Designing an antibody Fv against Q0ATU2

The target was UniProt Q0ATU2, whose sequence is typical of the protein subunit of bacterial ribonuclease P.

Target sequence: MLDKKARIRTSREYRNVFEKGKRLSGRFLIIYYVENALDNNRFGFITNKKIGMAVIRNRIKRQLRAIVREYQGQVKNKHDIVLVARAGIGKSSFEGMEKDYIAIMKKAGLFARNANKID

Starting heavy and light variable domains: VH: QVQLVQSGAEVKKPGASVKVSCKASGYTFTSYDINWVRQATGQGLEWMGWMNPYSGNTGYAQKFQGRVTMTRNTSISTAYMELSSLRSEDTAVYYCARDLAYYETSYFDYWGQGTTVTVSS VL: QSVLTQPPSVSAAPGQKVTISCSGSSSNIGDNYVSWYQQLPGTAPKLLIYDNDKRPSGIPDRFSGSKSGTSATLGITGLQTGDEADYYCGTWDSSLSAEYVFGGGTKLTVL

Structure prediction before any mutation:
């Protein structure tokens, strides 16, 4: 469940993550992440204009939100996390994006426990 | 120290192809897109396309679609731009540039020194 | 006719202030962040301003940027002879085929 309190809402909140957070790149995604002062995680989703038209960008955002919702219970708390879609992500499958997200989140040390249920 | 070092000048005849290289150092090559921009003598900058070095995916300016190919070799941190069916209007300096795509827009924070391509009969 | 319109040239005396305009449309400047690039004679372009108004490390604060509606402006105060260069605005265009577009360039002469 990715409800309203788990969303980065304002331009200032996004900018804080970009400017102060750590950056890691995968095949289709970049994540930026920084500790917050809350008791919960917040997630943001950015698609760059070079990915394509608004319809394609909105589809990618919906797919990424679904992936994050599936694994949100395994993410360490107190983080603001922004997912940025890389150029060419529109040619990836849902499963490809999902694998990339899991790999990046593990590399970042953001999964709290065994977040290895892929198949 | 981020650096992008390009291959040397080329002289070509109309109808030929040219392949310009761009070797990256001082950062993780696969983490940033590479863009190609050209500039004819006394003229402005013209964007040609982007290439994602992790996936190899590309997006080309419509003007160059069908004539340009952008590739990379990740083992040597090198990007390539190949332009075919050359004509005199393609005479220009060709630049590679690193793309920091971290917001809804991109900007080119580091540029190669440029490669002069001259197309003459 | 470039998608982004800049004056072809501007000039001012050392120590003075100059502004360089960049006019576009809702699909480019209106919807997207603007960057500015400086190209000194015989050199590659260099990033001067990003995200409309931010300076990369090493760019002095006498360079400033702003955006209003479909127009962007580069401001330079305390002009120095080393500021003689071509200046380009750039941004993404969100029209049918997403492409990066540059302005036509502005030659700054310091007299």
């Amino acid at each position: 469940m990715l409800d309203k309190k788990a969303r980065i809402r304002t331009s200032r909140e996004y900018r804080n993550v970009f400017e102060k957070g750590k950056r890691l790149s995968g095949r289709f995604l970049i994540i930026y992440y920084v500790e917050n002062a809350l008791d919960n995680n917040r997630f943001g989703f950015i698609t760059n204009k070079k990915i394509g038209m608004a319809v394609i960008r909105n589809r990618i955002k919906r797919q990424l939100r679904a992936i994050v919702r599936e694994y949100q219970g395994q993410v360490k708390n107190k983080h603001d996390i922004v997912l940025v879609a890389r150029a060419g992500i529109g040619k990836s499958s849902f499963e490809g994006m999902e694998k990339d997200y899991i790999a990046i989140m593990k590399k970042a040390g953001l999964f709290a426990r065994n977040a290895n249920k892929i198949d | 120290q981020v650096q992008l070092v390009q291959s040397g000048a080329e002289v070509k005849k109309p109808g030929a192809s040219v392949k310009v290289s761009c070797k990256a150092s001082g950062y993780t090559f696969t983490s940033y897109d590479i863009n190609w921009v050209r500039q004819a003598t006394g003229q402005g900058l013209e964007w040609m396309g982007w290439m994602n070095p992790y996936s190899g995916n590309t997006g080309y300016a419509q003007k160059f679609q069908g004539r340009v190919t952008m590739t990379r070799n990740t083992s040597i941190s090198t990007a390539y731009m190949e332009l075919s069916s050359l004509r005199s209007e393609d005479t220009a300096v060709y630049y590679c540039a690193r793309d920091l795509a971290y917001y809804e827009t991109s900007y080119f924070d580091y540029w190669g020194q440029g490669t002069t391509v001259t197309v003459s009969s | 006719q470039s998608v982004l319109t800049q004056p072809p040239s501007v000039s001012a005396a050392p120590g003075q202030k100059v502004t360089i305009s960049c006019s576009g449309s809702s699909s480019n400047i209106g919807d997207n962040y603007v960057s500015w690039y400086q190209q000194l004679p015989g050199t590659a372009p260099k990033l001067l301003i990003y995200d409309n108004d931010k300076r990369p490390s090493g760019i002095p604060d006498r360079f400033s940027g702003s955006k209003s509606g479909t127009s962007a402006t580069l401001g330079i105060t305390g002009l120095q002879t080393g500021d003689e260069a071509d200046y380009y605005c750039g941004t993404w265009d969100s029209s049918l085929s997403a492409e990066y577009v540059f302005g036509g360039g502005t030659k700054l002469t310091v007299l």

The site spanned target helices (Arg15, Glu19, Lys49, Lys50, Lys91), strands (Arg23, Ile30, Tyr32, Val84) and loops (Arg27, Asn48, Arg86). Numbering runs sequentially along each chain, not by an antibody scheme. Binder residues are labelled heavy or light, and unlabelled residues belong to the target. All structures and binding outcomes here were computed, not measured.

Each candidate was built on the template, the best design so far. The first template had no reliable modelled position on the target.

1. Heavy A101S and T105Y changed two CDR-H3 residues with no assignable contacts. The predicted verdict was unchanged, equally poor binding. The added hydroxyl groups and aromatic ring produced no dependable pose, and the template stayed.

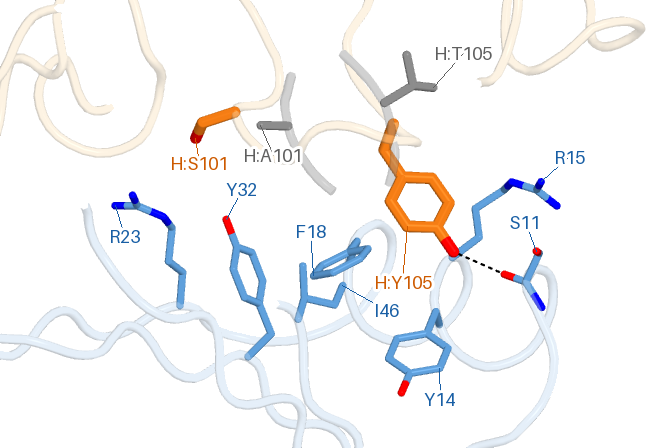
Heavy T105Y and A101S near target Tyr14, Arg15, Phe18 and Tyr32, with the old binder overlaid on the new pose (old side chains gray, new orange, target residues blue). In every panel, a dashed line is a polar contact in that particular model; a bond that most other predictions lack is treated as absent in the text.

2. Heavy A101S was paired with light A98D in CDR-L3, replacing alanines that had no known partners. As a variant of the template, this was predicted to be an equally poor binder. Its placement remained uncertain despite the added negative charge, and neither substitution was kept.

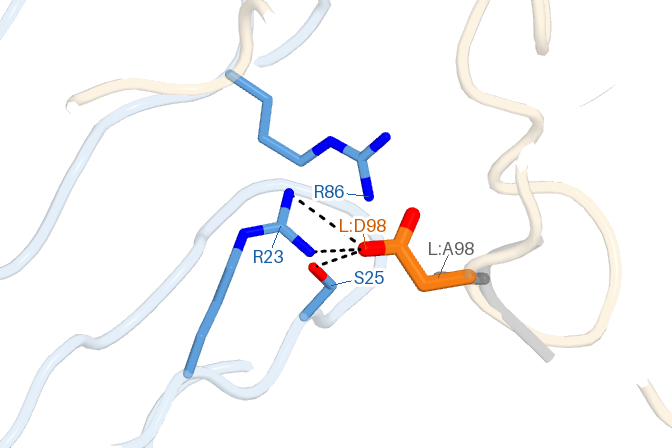
Light A98D near target Arg23, Ser25 and Arg86, with the old binder overlaid on the new pose.

3. Heavy A101S and S106P again altered CDR-H3 positions without defined contacts. Once they were introduced, the modelled interaction remained just as poor. Proline restricts a loop's backbone, but no clear binding arrangement emerged, and the template stood.

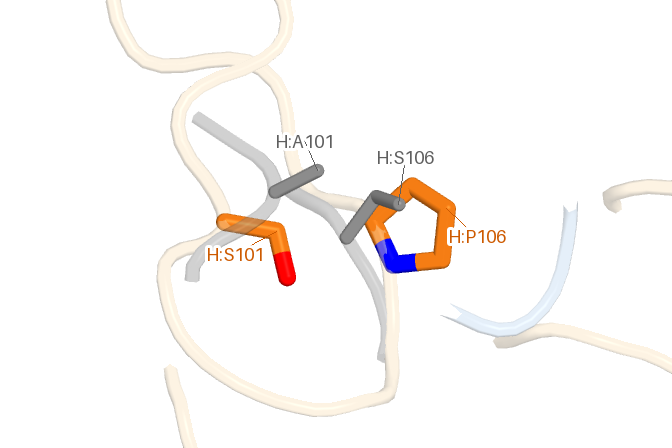
Heavy A101S and S106P, with the old binder overlaid on the new pose and no target residue close enough to draw.

4. Heavy L100Y, A101D and T105A replaced CDR-H3 residues whose partners were likewise unresolved. With these in the binder, predicted affinity rose sharply, and this became the template. Heavy Asp101 formed a salt bridge with Lys50, hydrogen-bonded to Asn48, made a backbone hydrogen bond with target Tyr32 and rested against Ile30 and Val84. Heavy Tyr100 only grazed target Arg23 and Tyr32, while heavy Ala105 brushed Asn48. The aspartate plausibly anchored the loop on this basic surface, although it was never tested alone.

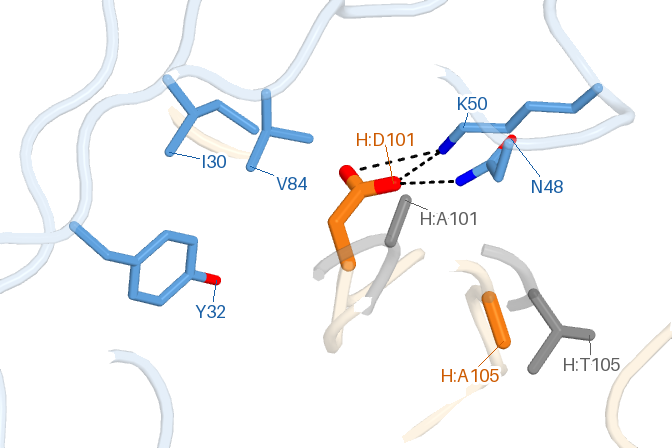
Heavy A101D and T105A with target Ile30, Tyr32, Asn48, Lys50 and Val84.

5. Heavy Y54D, heavy S106E and light W92D came next. Heavy Tyr54 had lain against Gly26 and Arg27, and heavy Ser106 and light Trp92 against Lys50. This variant was predicted to bind far less tightly than the template and was dropped. It no longer had a trustworthy pose, suggesting that extra charge could not replace aromatic packing, even beside basic residues.

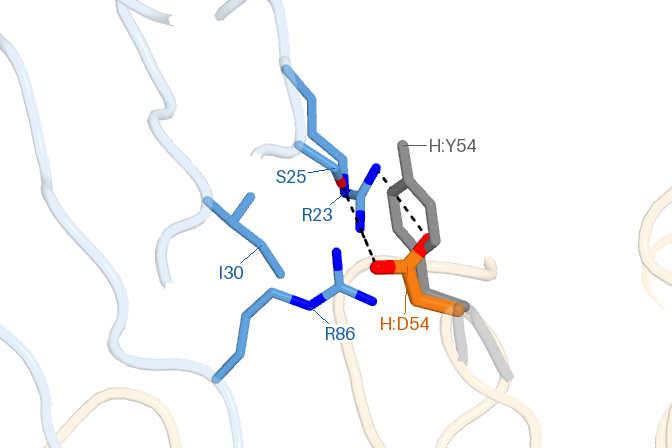
Heavy Y54D near target Arg23, Ser25, Ile30 and Arg86, with the old binder overlaid on the new pose.

6. Heavy S31G and N57E accompanied light N32T and D53N. Heavy Ser31 had made backbone hydrogen bonds with Arg23 and Ser25, while heavy Asn57 had bonded to the Gly88 backbone and touched Lys91. Light Asn32 had leaned on Lys49, and light Asp53 had no stable partner. The computed verdict was slightly improved binding, making this the template. Heavy Glu57 packed against Gly88 and formed a salt bridge with Lys91. Heavy Gly31 kept only the Arg23 bond, light Thr32 grazed Lys49, and light Asn53 stayed unengaged. Elsewhere, new salt bridges joined light Asp31 to Lys49 and light Lys54 to Glu19. Better charge pairing may have outweighed the losses, which included heavy Thr58's backbone bond with Lys91.

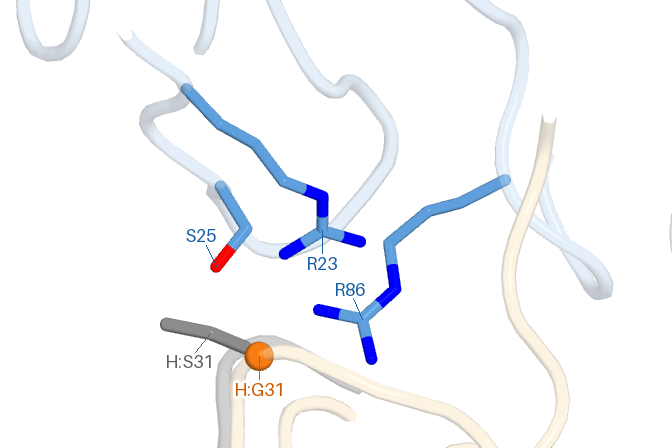
Heavy S31G with target Arg23, Ser25 and Arg86.

7. Heavy T58S removed a methyl group from a CDR-H2 residue that now lacked any lasting target contact. The variant was modelled as about as effective a binder as the template, which was retained. Heavy Ser58 scarcely reached Lys91, consistent with a peripheral role. Heavy Asp33 lost its salt bridge with Lys50 at no evident net cost.

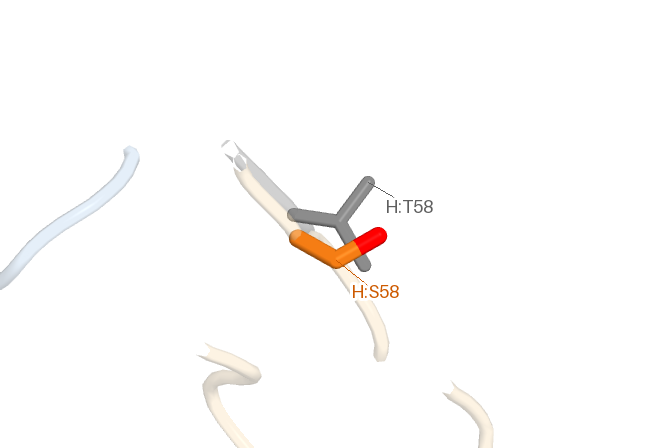
Heavy T58S, with no target residue close enough to draw.

8. Heavy A105T, light Y33F and light L96P changed residues that had only skimmed Asn48, Arg15 and Met53, respectively. Once they were introduced, the predicted interaction persisted essentially unaltered, and they were not kept. Heavy Thr105 gained a backbone hydrogen bond with Asn48, while both light positions remained marginal. Lost salt bridges, from heavy Asp33 to Lys50 and light Lys54 to Glu19, may have offset the gain.

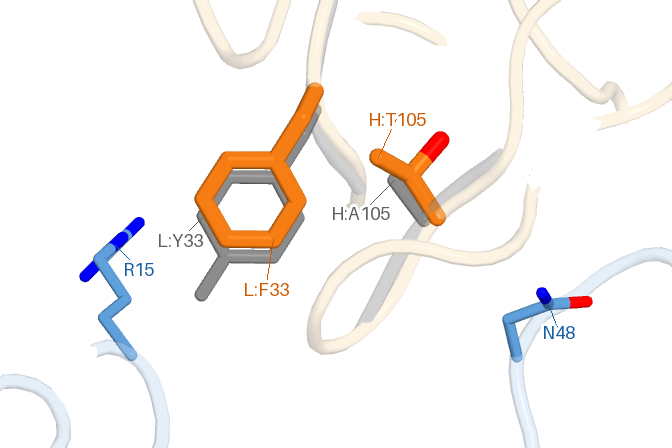
Heavy A105T and light Y33F with target Arg15 and Asn48.

9. Heavy A105T and light L96P returned with light E99D. The first two positions had brushed Asn48 and Met53, and light Glu99 had no consistent partner. With these in place, predicted affinity roughly held, so the template stayed. Light Asp99 was also unengaged, and the gains and losses matched the previous candidate's, suggesting that this acid's length mattered little.

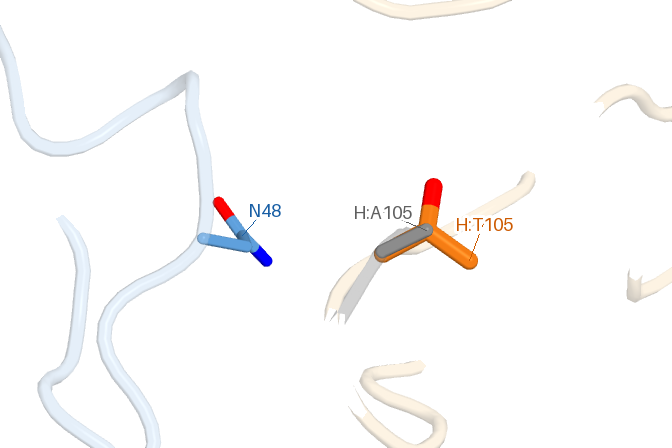
Heavy A105T with target Asn48.

10. Heavy S55A and light S94D replaced serines that had rested on Arg27 and grazed Lys49, respectively. This variant was computed to bind about as tightly as the template and was set aside. Heavy Ala55 stayed against Arg27, and light Asp94 formed salt bridges with Lys49 and Arg57. However, heavy Asp101 lost its Asn48 bond and light Lys54 its Glu19 bridge. Those losses, or the cost of stripping water from charged groups, may have cancelled the benefit.

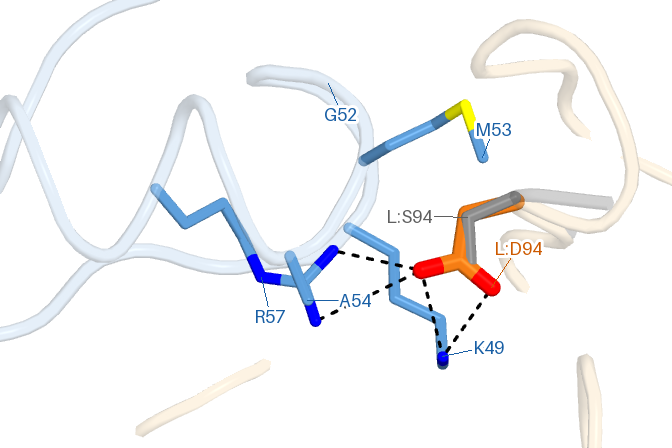
Light S94D with target Lys49, Met53 and Arg57.

11. Heavy A105T, light T32S and light L96P altered residues in faint contact with Asn48, Lys49 and Met53, respectively. The predicted verdict was essentially unchanged binding, and none was carried forward. Heavy Thr105 made its backbone bond with Asn48, light Ser32 settled against Lys49, and light Pro96 had no regular partner. Losses elsewhere, including heavy Asp101's hydrogen bond to Asn48, suggested an even trade.

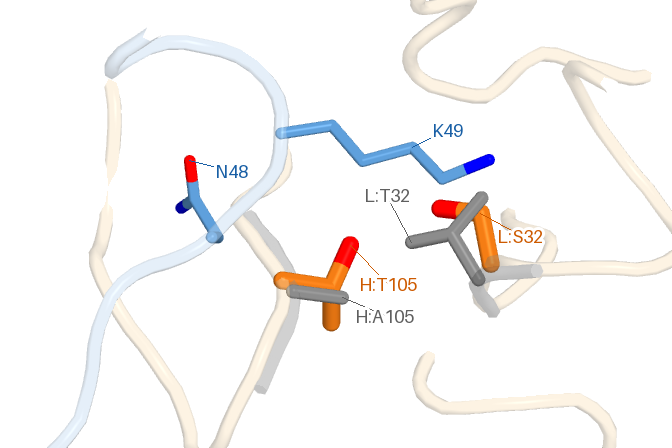
Heavy A105T and light T32S with target Asn48 and Lys49.

12. Heavy S55A, T58S and A105T were combined with light K54R. Heavy Ser55 had rested on Arg27, heavy Thr58 had been unengaged, and heavy Ala105 had brushed Asn48. Light Lys54 had paired with Glu19 near the like-charged Arg15. The variant was predicted to be a slightly stronger binder and became the template. Heavy Ala55 added a backbone bond with Arg27 and packing against Phe28, heavy Ser58 grazed Lys91, and heavy Thr105 made its Asn48 backbone bond. Light Arg54 kept the lysine's neighbours. Each heavy substitution had appeared in a neutral candidate, so small effects may have accumulated, but the contacts identified no single cause.

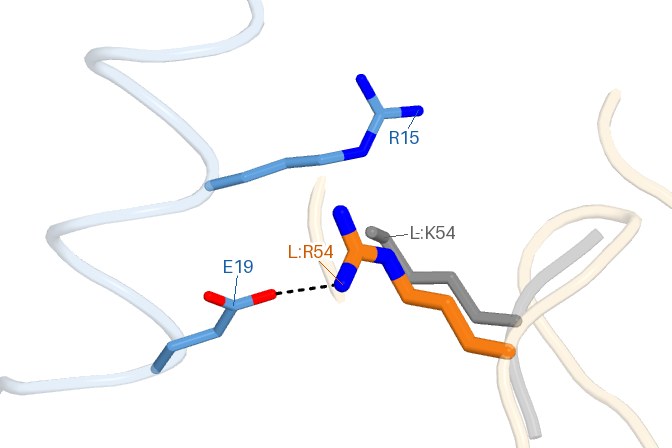
Light K54R with target Arg15 and Glu19.

13. Heavy D33Y and light S94Y replaced an aspartate salt-bridged to Arg86 and a serine that skimmed Lys49 and Met53. Once they were introduced, the modelled interaction weakened greatly, and the template was retained. No reliable pose remained. Losing the Arg86 charge pair was a plausible cause, though either bulky ring could have crowded the interface.

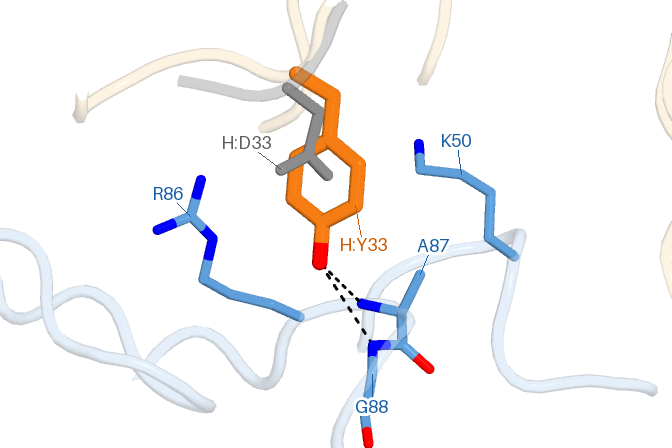
Heavy D33Y with target Lys50, Arg86, Ala87 and Gly88.

14. Heavy G31D and D99Y changed a glycine with a backbone bond to Arg23 and an aspartate salt-bridged to Lys50. With these in the binder, predicted affinity fell steeply, and both were discarded. Heavy Asp31 made backbone bonds with Arg23 and Ser25, while heavy Tyr99 lay against Lys50 without balancing its charge. Heavy Thr30 and heavy Asn52 lost hydrogen bonds to Arg86 and Ala87, respectively. Removing this Lys50 bridge probably mattered, despite new bridges elsewhere, but neither substitution was isolated.

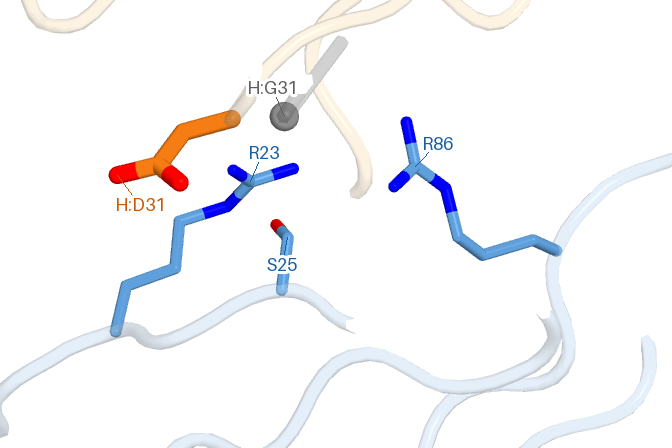
Heavy G31D with target Arg23, Ser25 and Arg86.

Candidate 12 was the best overall, with a confidently modelled interface and far better predicted binding than the start. It carried heavy S31G, S55A, N57E, T58S, L100Y and A101D, plus light N32T, D53N and K54R. Heavy position 105 had returned to threonine.

Final sequences: VH: QVQLVQSGAEVKKPGASVKVSCKASGYTFTGYDINWVRQATGQGLEWMGWMNPYAGESGYAQKFQGRVTMTRNTSISTAYMELSSLRSEDTAVYYCARDYDYYETSYFDYWGQGTTVTVSS VL: QSVLTQPPSVSAAPGQKVTISCSGSSSNIGDTYVSWYQQLPGTAPKLLIYDNNRRPSGIPDRFSGSKSGTSATLGITGLQTGDEADYYCGTWDSSLSAEYVFGGGTKLTVL

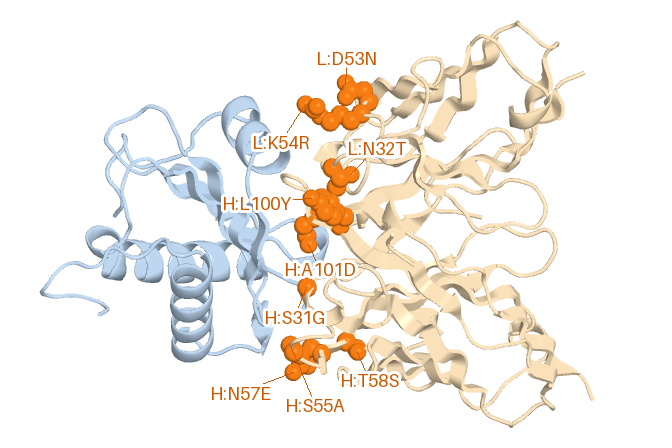
The final complex, with the target pale blue, the binder pale orange and side chains differing from the start as orange spheres.

The predictions favored well-placed acids facing this basic target: heavy Asp99 and Asp101 at Lys50, heavy Asp33 at Arg86, heavy Glu57 at Lys91, light Asp31 at Lys49 and light Asp51 at Arg15. Aromatic residues supplied packing, with heavy Tyr102 and Tyr103 along the Arg15 helix, heavy Trp50 against Ala87 and Gly88, heavy Tyr54 against Gly26 and Arg27, and light Trp92 against Lys50. Small residues suited heavy positions 31, 55 and 105, which made backbone hydrogen bonds. Judging from combined substitutions, the predictions disfavored replacing heavy Asp33 or Asp99 with tyrosine, or trading heavy Tyr54 and light Trp92 for acids. Extra salt bridges did not reliably improve computed binding, so the favored designs preserved the central charge pairs and aromatic packing together.